# Side-chain swaps in a minibinder against a bacterial HEPN domain protein

The starting design was a 75-residue helical minibinder modelled against a bacterial HEPN domain-containing protein. All structures and binding effects described here came from a structure prediction model, and none was measured in the laboratory.

Target sequence: MKQQLDAETRAAMVDYRLERAHSTLGEADLLYGGGYFNAAVNRLYYACYYAATALLLSHHIEAATHNGVKTQLSMHFVRNGRLSLEHSTTFGLLFDKRHSSDYSDFAYCDAPLVNMLRPRAEAFIVAVEALIKGND

Starting binder: RRISREELIERFRRYGISYSGLSPEEVERVLARGLRVADAGTEEAERRLLRKYEFSYRYDRAIALFMAFLRLMRR

Folding the sequences together gives this model.
Amino acid sequence: MKQQLDAETRAAMVDYRLERAHSTLGEADLLYGGGYFNAAVNRLYYACYYAATALLLSHHIEAATHNGVKTQLSMHFVRNGRLSLEHSTTFGLLFDKRHSSDYSDFAYCDAPLVNMLRPRAEAFIVAVEALIKGND
Amino acid sequence: RRISREELIERFRRYGISYSGLSPEEVERVLARGLRVADAGTEEAERRLLRKYEFSYRYDRAIALFMAFLRLMRR
């Protein structure tokens, strides 16, 4: 029988993931300022990924992989309108960039791409935080 | 209430396999690395640990679990 996380541990993990999401946005900003645009986009994905995992964890939803996180987010929040299609598109774009950047050395991110994705990543995280608080 | 270092280790061993899907050997490896990072006590050491494992969903779950317990120990 698999052990379930107790409420104290679950809450600590949710808090940790949200803290990491915001810290990772800051890392993206530092990388952007240094001209490291591929790395900045990678950090934007992980910022949104950490927030998404906090949301799933707060709702007792399990995922098995990075792709599973995307699937569960769609099934439980996007399809019912709790998370907007724009936010779903943001996560999907970042997910695709993370996938190709890890194993494709010709993903050339530039300043305009980071500038487009950065506010969308932050808006995604804010929307996710609202859903976590609403679960109270 | 804070948990002790000994309780952190006990909880991580108890939950680490079932929650993350790692083998017992992998759980011990993550625990040892996590404790060295906790003893270093720097944000840079923690960031390096997280960056090292975030590509793997299973290891990332284990690291998140360790970090949650570390926060409970430090409160």

Binder helix 1 lay along the target's N-terminal residues. Helix 3 faced target R20, R43, Y46 and Y50. Helix 4 ran from the target loop at E62–T65 along the target helix bearing A12, M13, Y16 and R17. Each round altered the incumbent, the best design up to that point, and swaps always name binder residues.

Round 1. E54K, F55W and L65E were made together. Binder E54 had formed a salt bridge with target R43, F55 had grazed target Y46 and H66, and L65 had rested on target M13. Predicted binding was greatly reduced, and the model found no reliable placement. Lysine near an arginine and glutamate against methionine were both plausible liabilities, but neither was isolated.

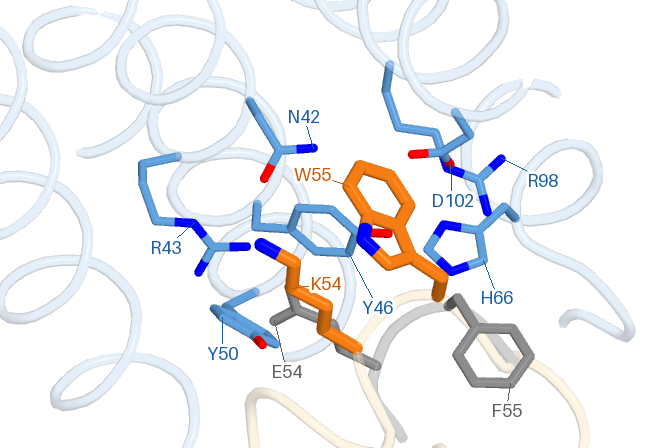
E54K and F55W are overlaid on the earlier pose near target R43, Y46 and H66, with old side chains gray, new ones orange and target residues blue. Dashes in these pictures mark polar contacts in a single prediction; the text follows the consensus of the predictions, so the two can differ.

Round 2. L50E replaced a helix 3 leucine lying against target Y16 and R20. Predicted affinity was much higher, and the variant became the incumbent. Glutamate kept both contacts while adding a hydrogen bond to Y16 and a salt bridge to R20, probably satisfying polar groups that leucine could only cover. Binder R51 also paired with target E27.

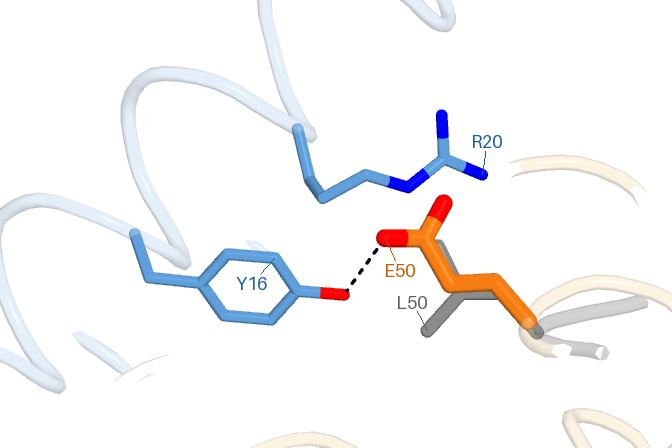
L50E is shown with target Y16 and R20.

Round 3. F55M changed the loop residue that skimmed target Y46 and H66. Predicted binding was essentially unchanged, so F55 stayed. Methionine reached target D102 and Y103, but these contacts brought no evident benefit.

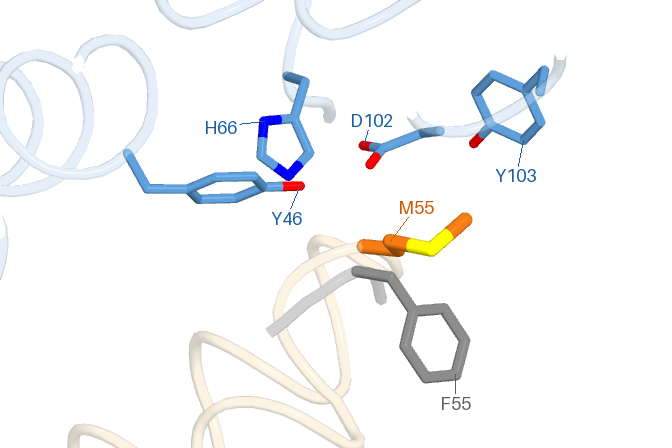
F55M is shown with target Y46, H66, D102 and Y103.

Round 4. L72K replaced a helix 4 leucine touching target E8 and A12. The variant roughly matched the incumbent in silico and was set aside. Lysine formed a salt bridge with target E8 while binder R11 lost its own, suggesting that one charge pair had simply replaced another.

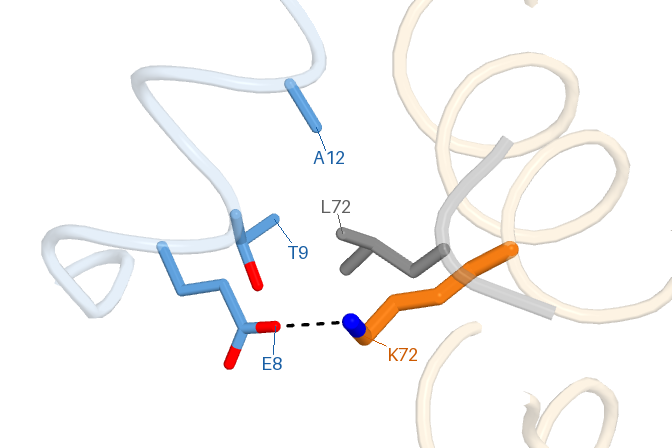
L72K is shown with target E8, T9 and A12.

Round 5. E54K, L65V and A68L altered the partner of target R43 and two helix 4 residues resting on target M13, with A68 also meeting target A12. By the model, this variant was far less likely to bind, and it had no dependable pose. Charge reversal at 54 or crowding at 68 could have contributed.

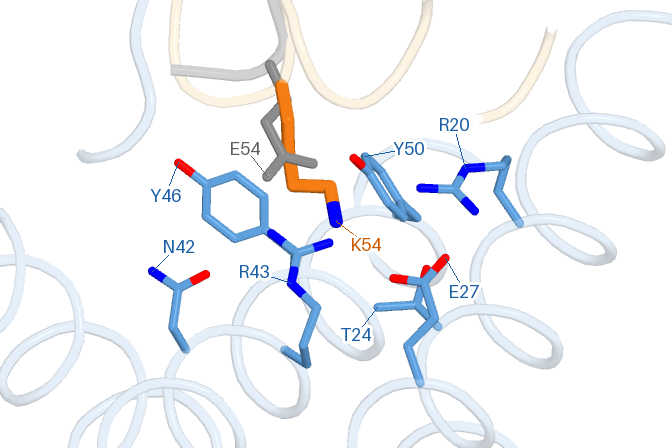
E54K is overlaid on the earlier pose near target R20, R43 and Y46.

Round 6. E54H, L65F and R71A came together. Binder E54 had paired with target R43, L65 had touched target M13, and R71 had engaged target Y16 and E19. Predicted affinity was much lower, with no convincing placement. Removing salt bridges from separate helices may have been costly, though the larger residue at 65 could also have mattered.

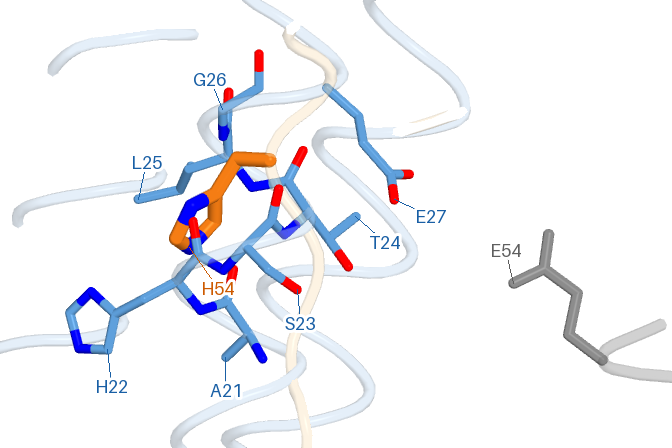
E54H is overlaid on the earlier pose with target residues A21 through E27.

Round 7. E54Y alone replaced the helix 3 glutamate that paired with target R43, lay against target Y46 and hydrogen-bonded to target Y50. The swap was predicted to weaken binding. Tyrosine kept the Y46 contact and hydrogen-bonded to target N42, but lost the other two partners. A bulky neutral ring apparently suited this arginine-lined site less well.

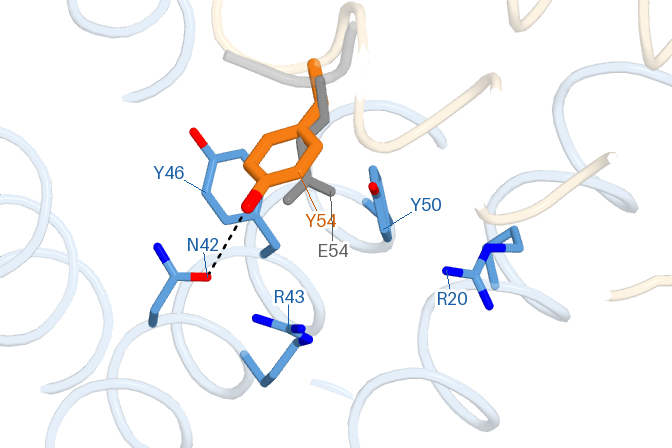
E54Y is shown with target N42, R43, Y46 and Y50.

Round 8. R71E reversed the charge of the helix 4 residue that leaned on target Y16 and paired with target E19. The variant underperformed badly in silico and yielded no trustworthy complex. The likely cause was that attraction to E19 had become repulsion, with target D15 adding negative charge nearby.

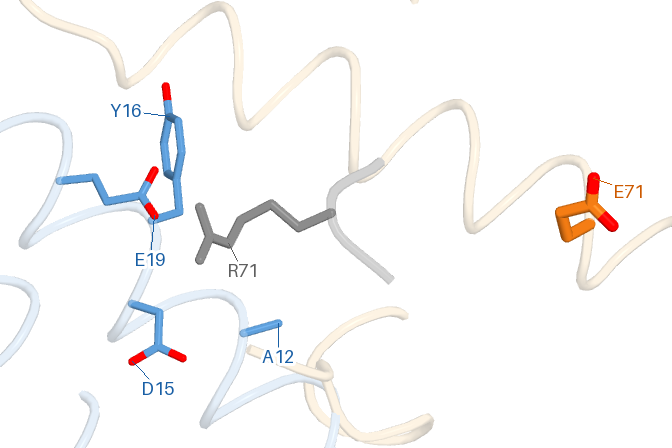
R71E is overlaid on the earlier pose near target D15, Y16 and E19.

Round 9. R14H, E54S and Y57S were combined. Binder R14 had no stable partner, E54 held target R43, and Y57 covered target Y49 and the A63–H66 stretch. Predicted binding was about the same, and the incumbent stayed. S54 only brushed target Y50, S57 hydrogen-bonded to the target A64 backbone, and binder Y15 gained hydrogen bonds to target D6. The E54 salt bridge was thus dispensable in this combination, perhaps because serine was small or the new bonds compensated.

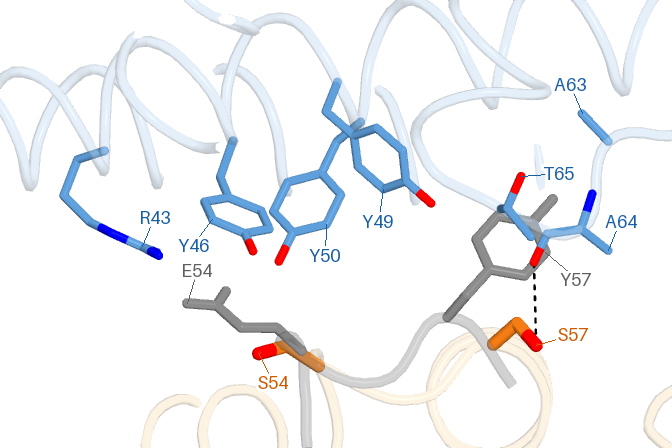
Y57S and E54S are shown with target R43, Y50, A63 and A64.

Round 10. I63V trimmed a helix 4 residue in marginal contact with target Y16. Predicted binding was improved, and the swap was carried forward. Valine remained just as marginal, so its own contacts did not explain the gain. Target R20 acquired a salt bridge with binder D60 and a backbone hydrogen bond with binder E50, possibly through subtle repacking.

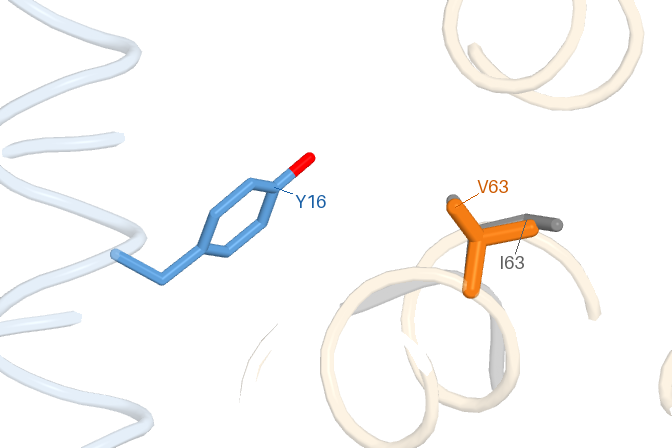
I63V is shown with target Y16.

Round 11. A64W enlarged a helix 4 alanine that touched target Y16. Predicted affinity hardly moved, and alanine was retained. Tryptophan reached target M13, R17, T53, A54 and L57, but salt bridges to target E8 and R20 were lost, which may have offset the added packing.

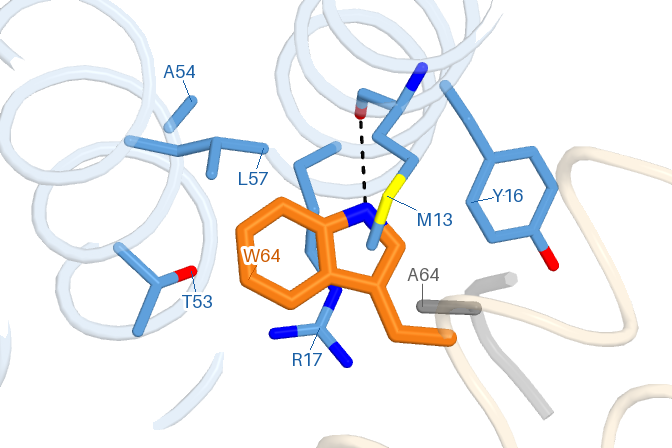
Binder A64W is shown with target M13, Y16, R17 and L57.

Round 12. Y57I replaced the helix 4 ring lying on target Y49 and A63–T65. The variant drew level in silico and was not kept. Isoleucine contacted target A64, T65 and H66 without tyrosine's hydrogen bond to the target A63 backbone, suggesting that this position did not require an aromatic residue.

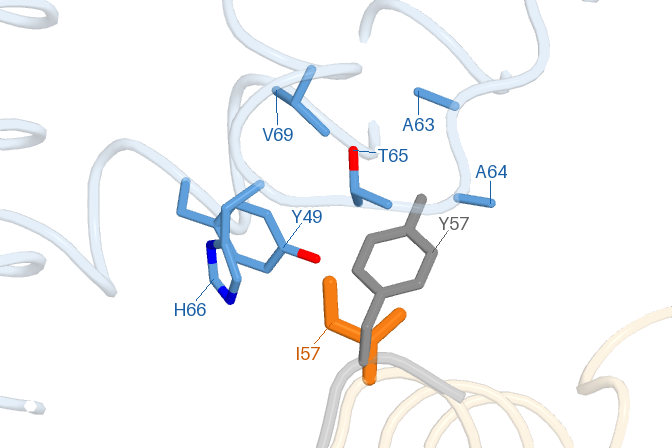
Y57I is shown with target Y49 and A63 through H66.

Round 13. E54L replaced a glutamate that by now bridged target R20 and R43. Predicted affinity was lower. Leucine still nestled against target Y46 and Y50 but could offer neither the salt bridges nor the hydrogen bond to Y50. As with tyrosine, filling this site without supplying negative charge seemed unfavorable.

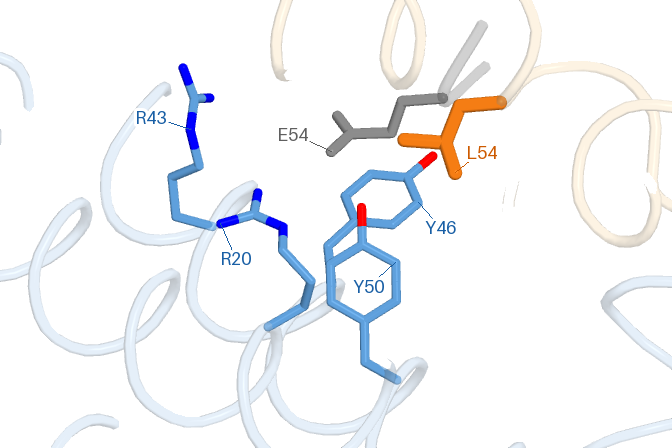
E54L is shown with target R20, R43, Y46 and Y50.

Round 14. E50Q neutralized the glutamate contacting target Y16 and R20. The variant was less likely to bind, by the model. Glutamine kept the hydrogen bond to Y16, but target R20 lost its backbone hydrogen bond with this position and its salt bridge with binder E54. Because the two side chains are similar in shape, charge near R20 probably made the difference.

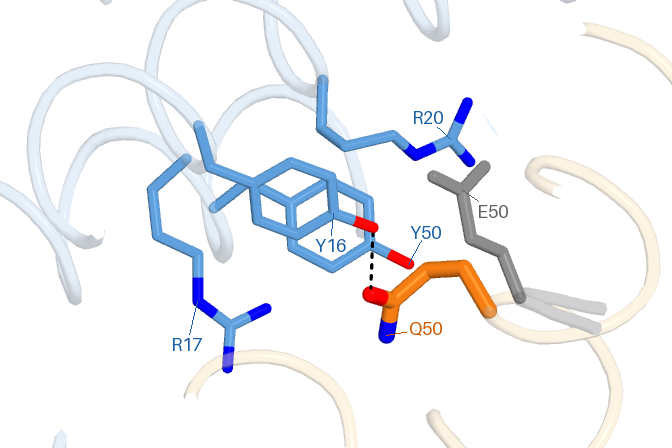
E50Q is shown with target Y16, R20 and Y50.

Round 15. R14S, S18D and M67V changed two helix 1 residues beside target Q3 and a helix 4 methionine resting on target Y16. Predicted binding was sharply reduced. S14 and D18 hydrogen-bonded to Q3 and V67 still met Y16, but the binder shifted and lost salt bridges to target E8 and E27. That movement may have outweighed the new bonds, although no single swap could be blamed.

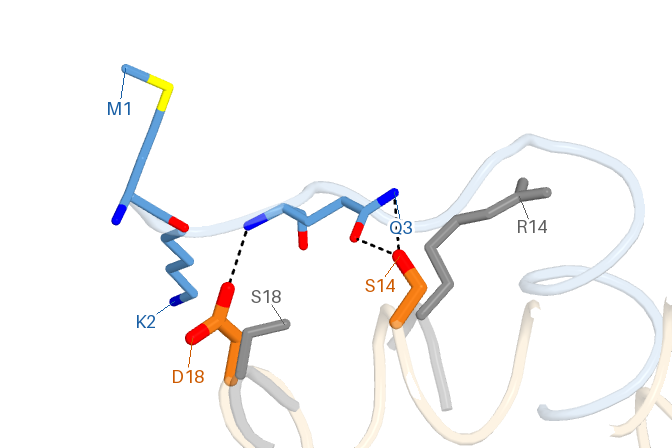
S18D and R14S are shown with target M1, K2 and Q3.

Round 16. D60W replaced the helix 4 aspartate paired with target R17 and R20. The swap was predicted to weaken binding greatly. Tryptophan pressed against target R17, Y49, Y50 and T53, but this broader packing apparently could not substitute for an acid between the arginines.

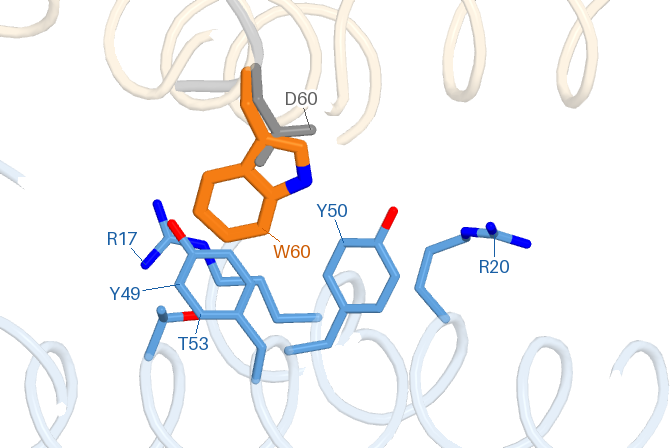
D60W is shown with target R17, R20, Y49 and Y50.

Round 17. F55P, Y57D and F69L replaced rings that had touched, respectively, target D102, target Y49 and A63–T65, and target T9. The variant outperformed the incumbent in silico and took its place. D57 hydrogen-bonded to target H66, P55 had no lasting contact, and L69 scarcely reached T9. Binder R11 and Y15 gained polar contacts with target D6. These bonds or a stiffer proline loop might have helped, but the swaps were not tested separately.

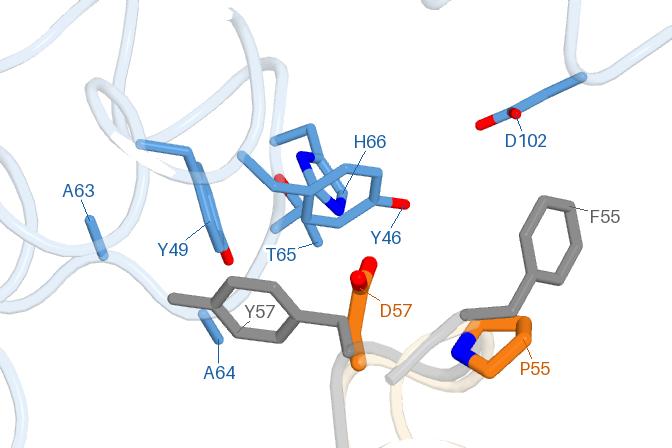
Y57D and F55P are shown with target T65, H66 and D102.

Round 18. M67I, L69F and L72S altered helix 4, where M67 met target Y16, L69 grazed target T9, and L72 covered target E8 and A12. Predicted affinity was far lower, and no reliable pose emerged. Phenylalanine at 69 had been tolerated earlier, so disturbed packing at 67 or 72 seemed the likelier cause.

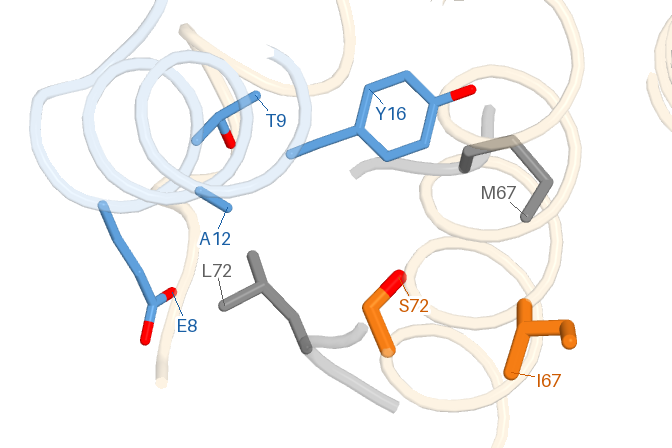
L72S and M67I are overlaid on the earlier pose near target E8, A12 and Y16.

The best design overall came from round 17 and carried L50E, F55P, Y57D, I63V and F69L. Its interface was modelled with confidence, and its predicted binding was far better than that of the start.

Final binder: RRISREELIERFRRYGISYSGLSPEEVERVLARGLRVADAGTEEAERRLERKYEPSDRYDRAVALFMALLRLMRR

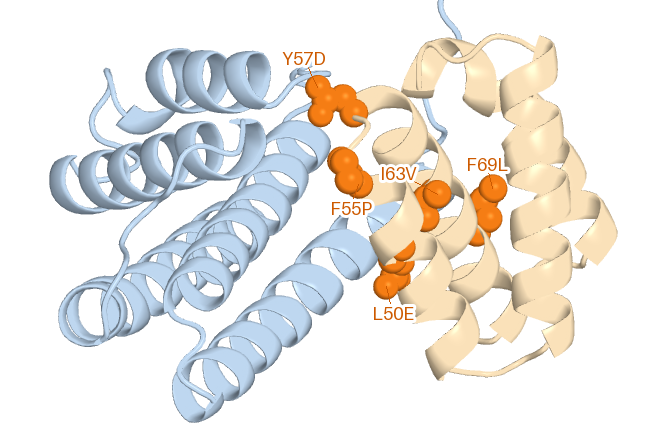
The whole final complex is shown with the target pale blue, the binder pale orange and side chains that differ from the start as orange spheres.

For this target, the predictions favored acidic binder residues at 50, 54 and 60, facing target R17, R20 and R43, and an arginine at 71, facing target E19. Between these charges, binder L65, M67 and A68 supplied nonpolar packing on target A12, M13 and Y16, while binder R11, Y15 and Y19 held the target's N-terminal stretch. Binder positions 55 and 57 accepted varied side chains, and valine was preferred to isoleucine at 63.

The predictions argued against an acid at 71, leucine or glutamine at 50, and large neutral residues at 54 or 60, although serine at 54 was tolerated in combination. Every variant that changed 65, 67 or 68 fared much worse in the model, but always with other swaps present. Added bulk alone brought no predicted gain, and matching the target's charges was the more dependable guide.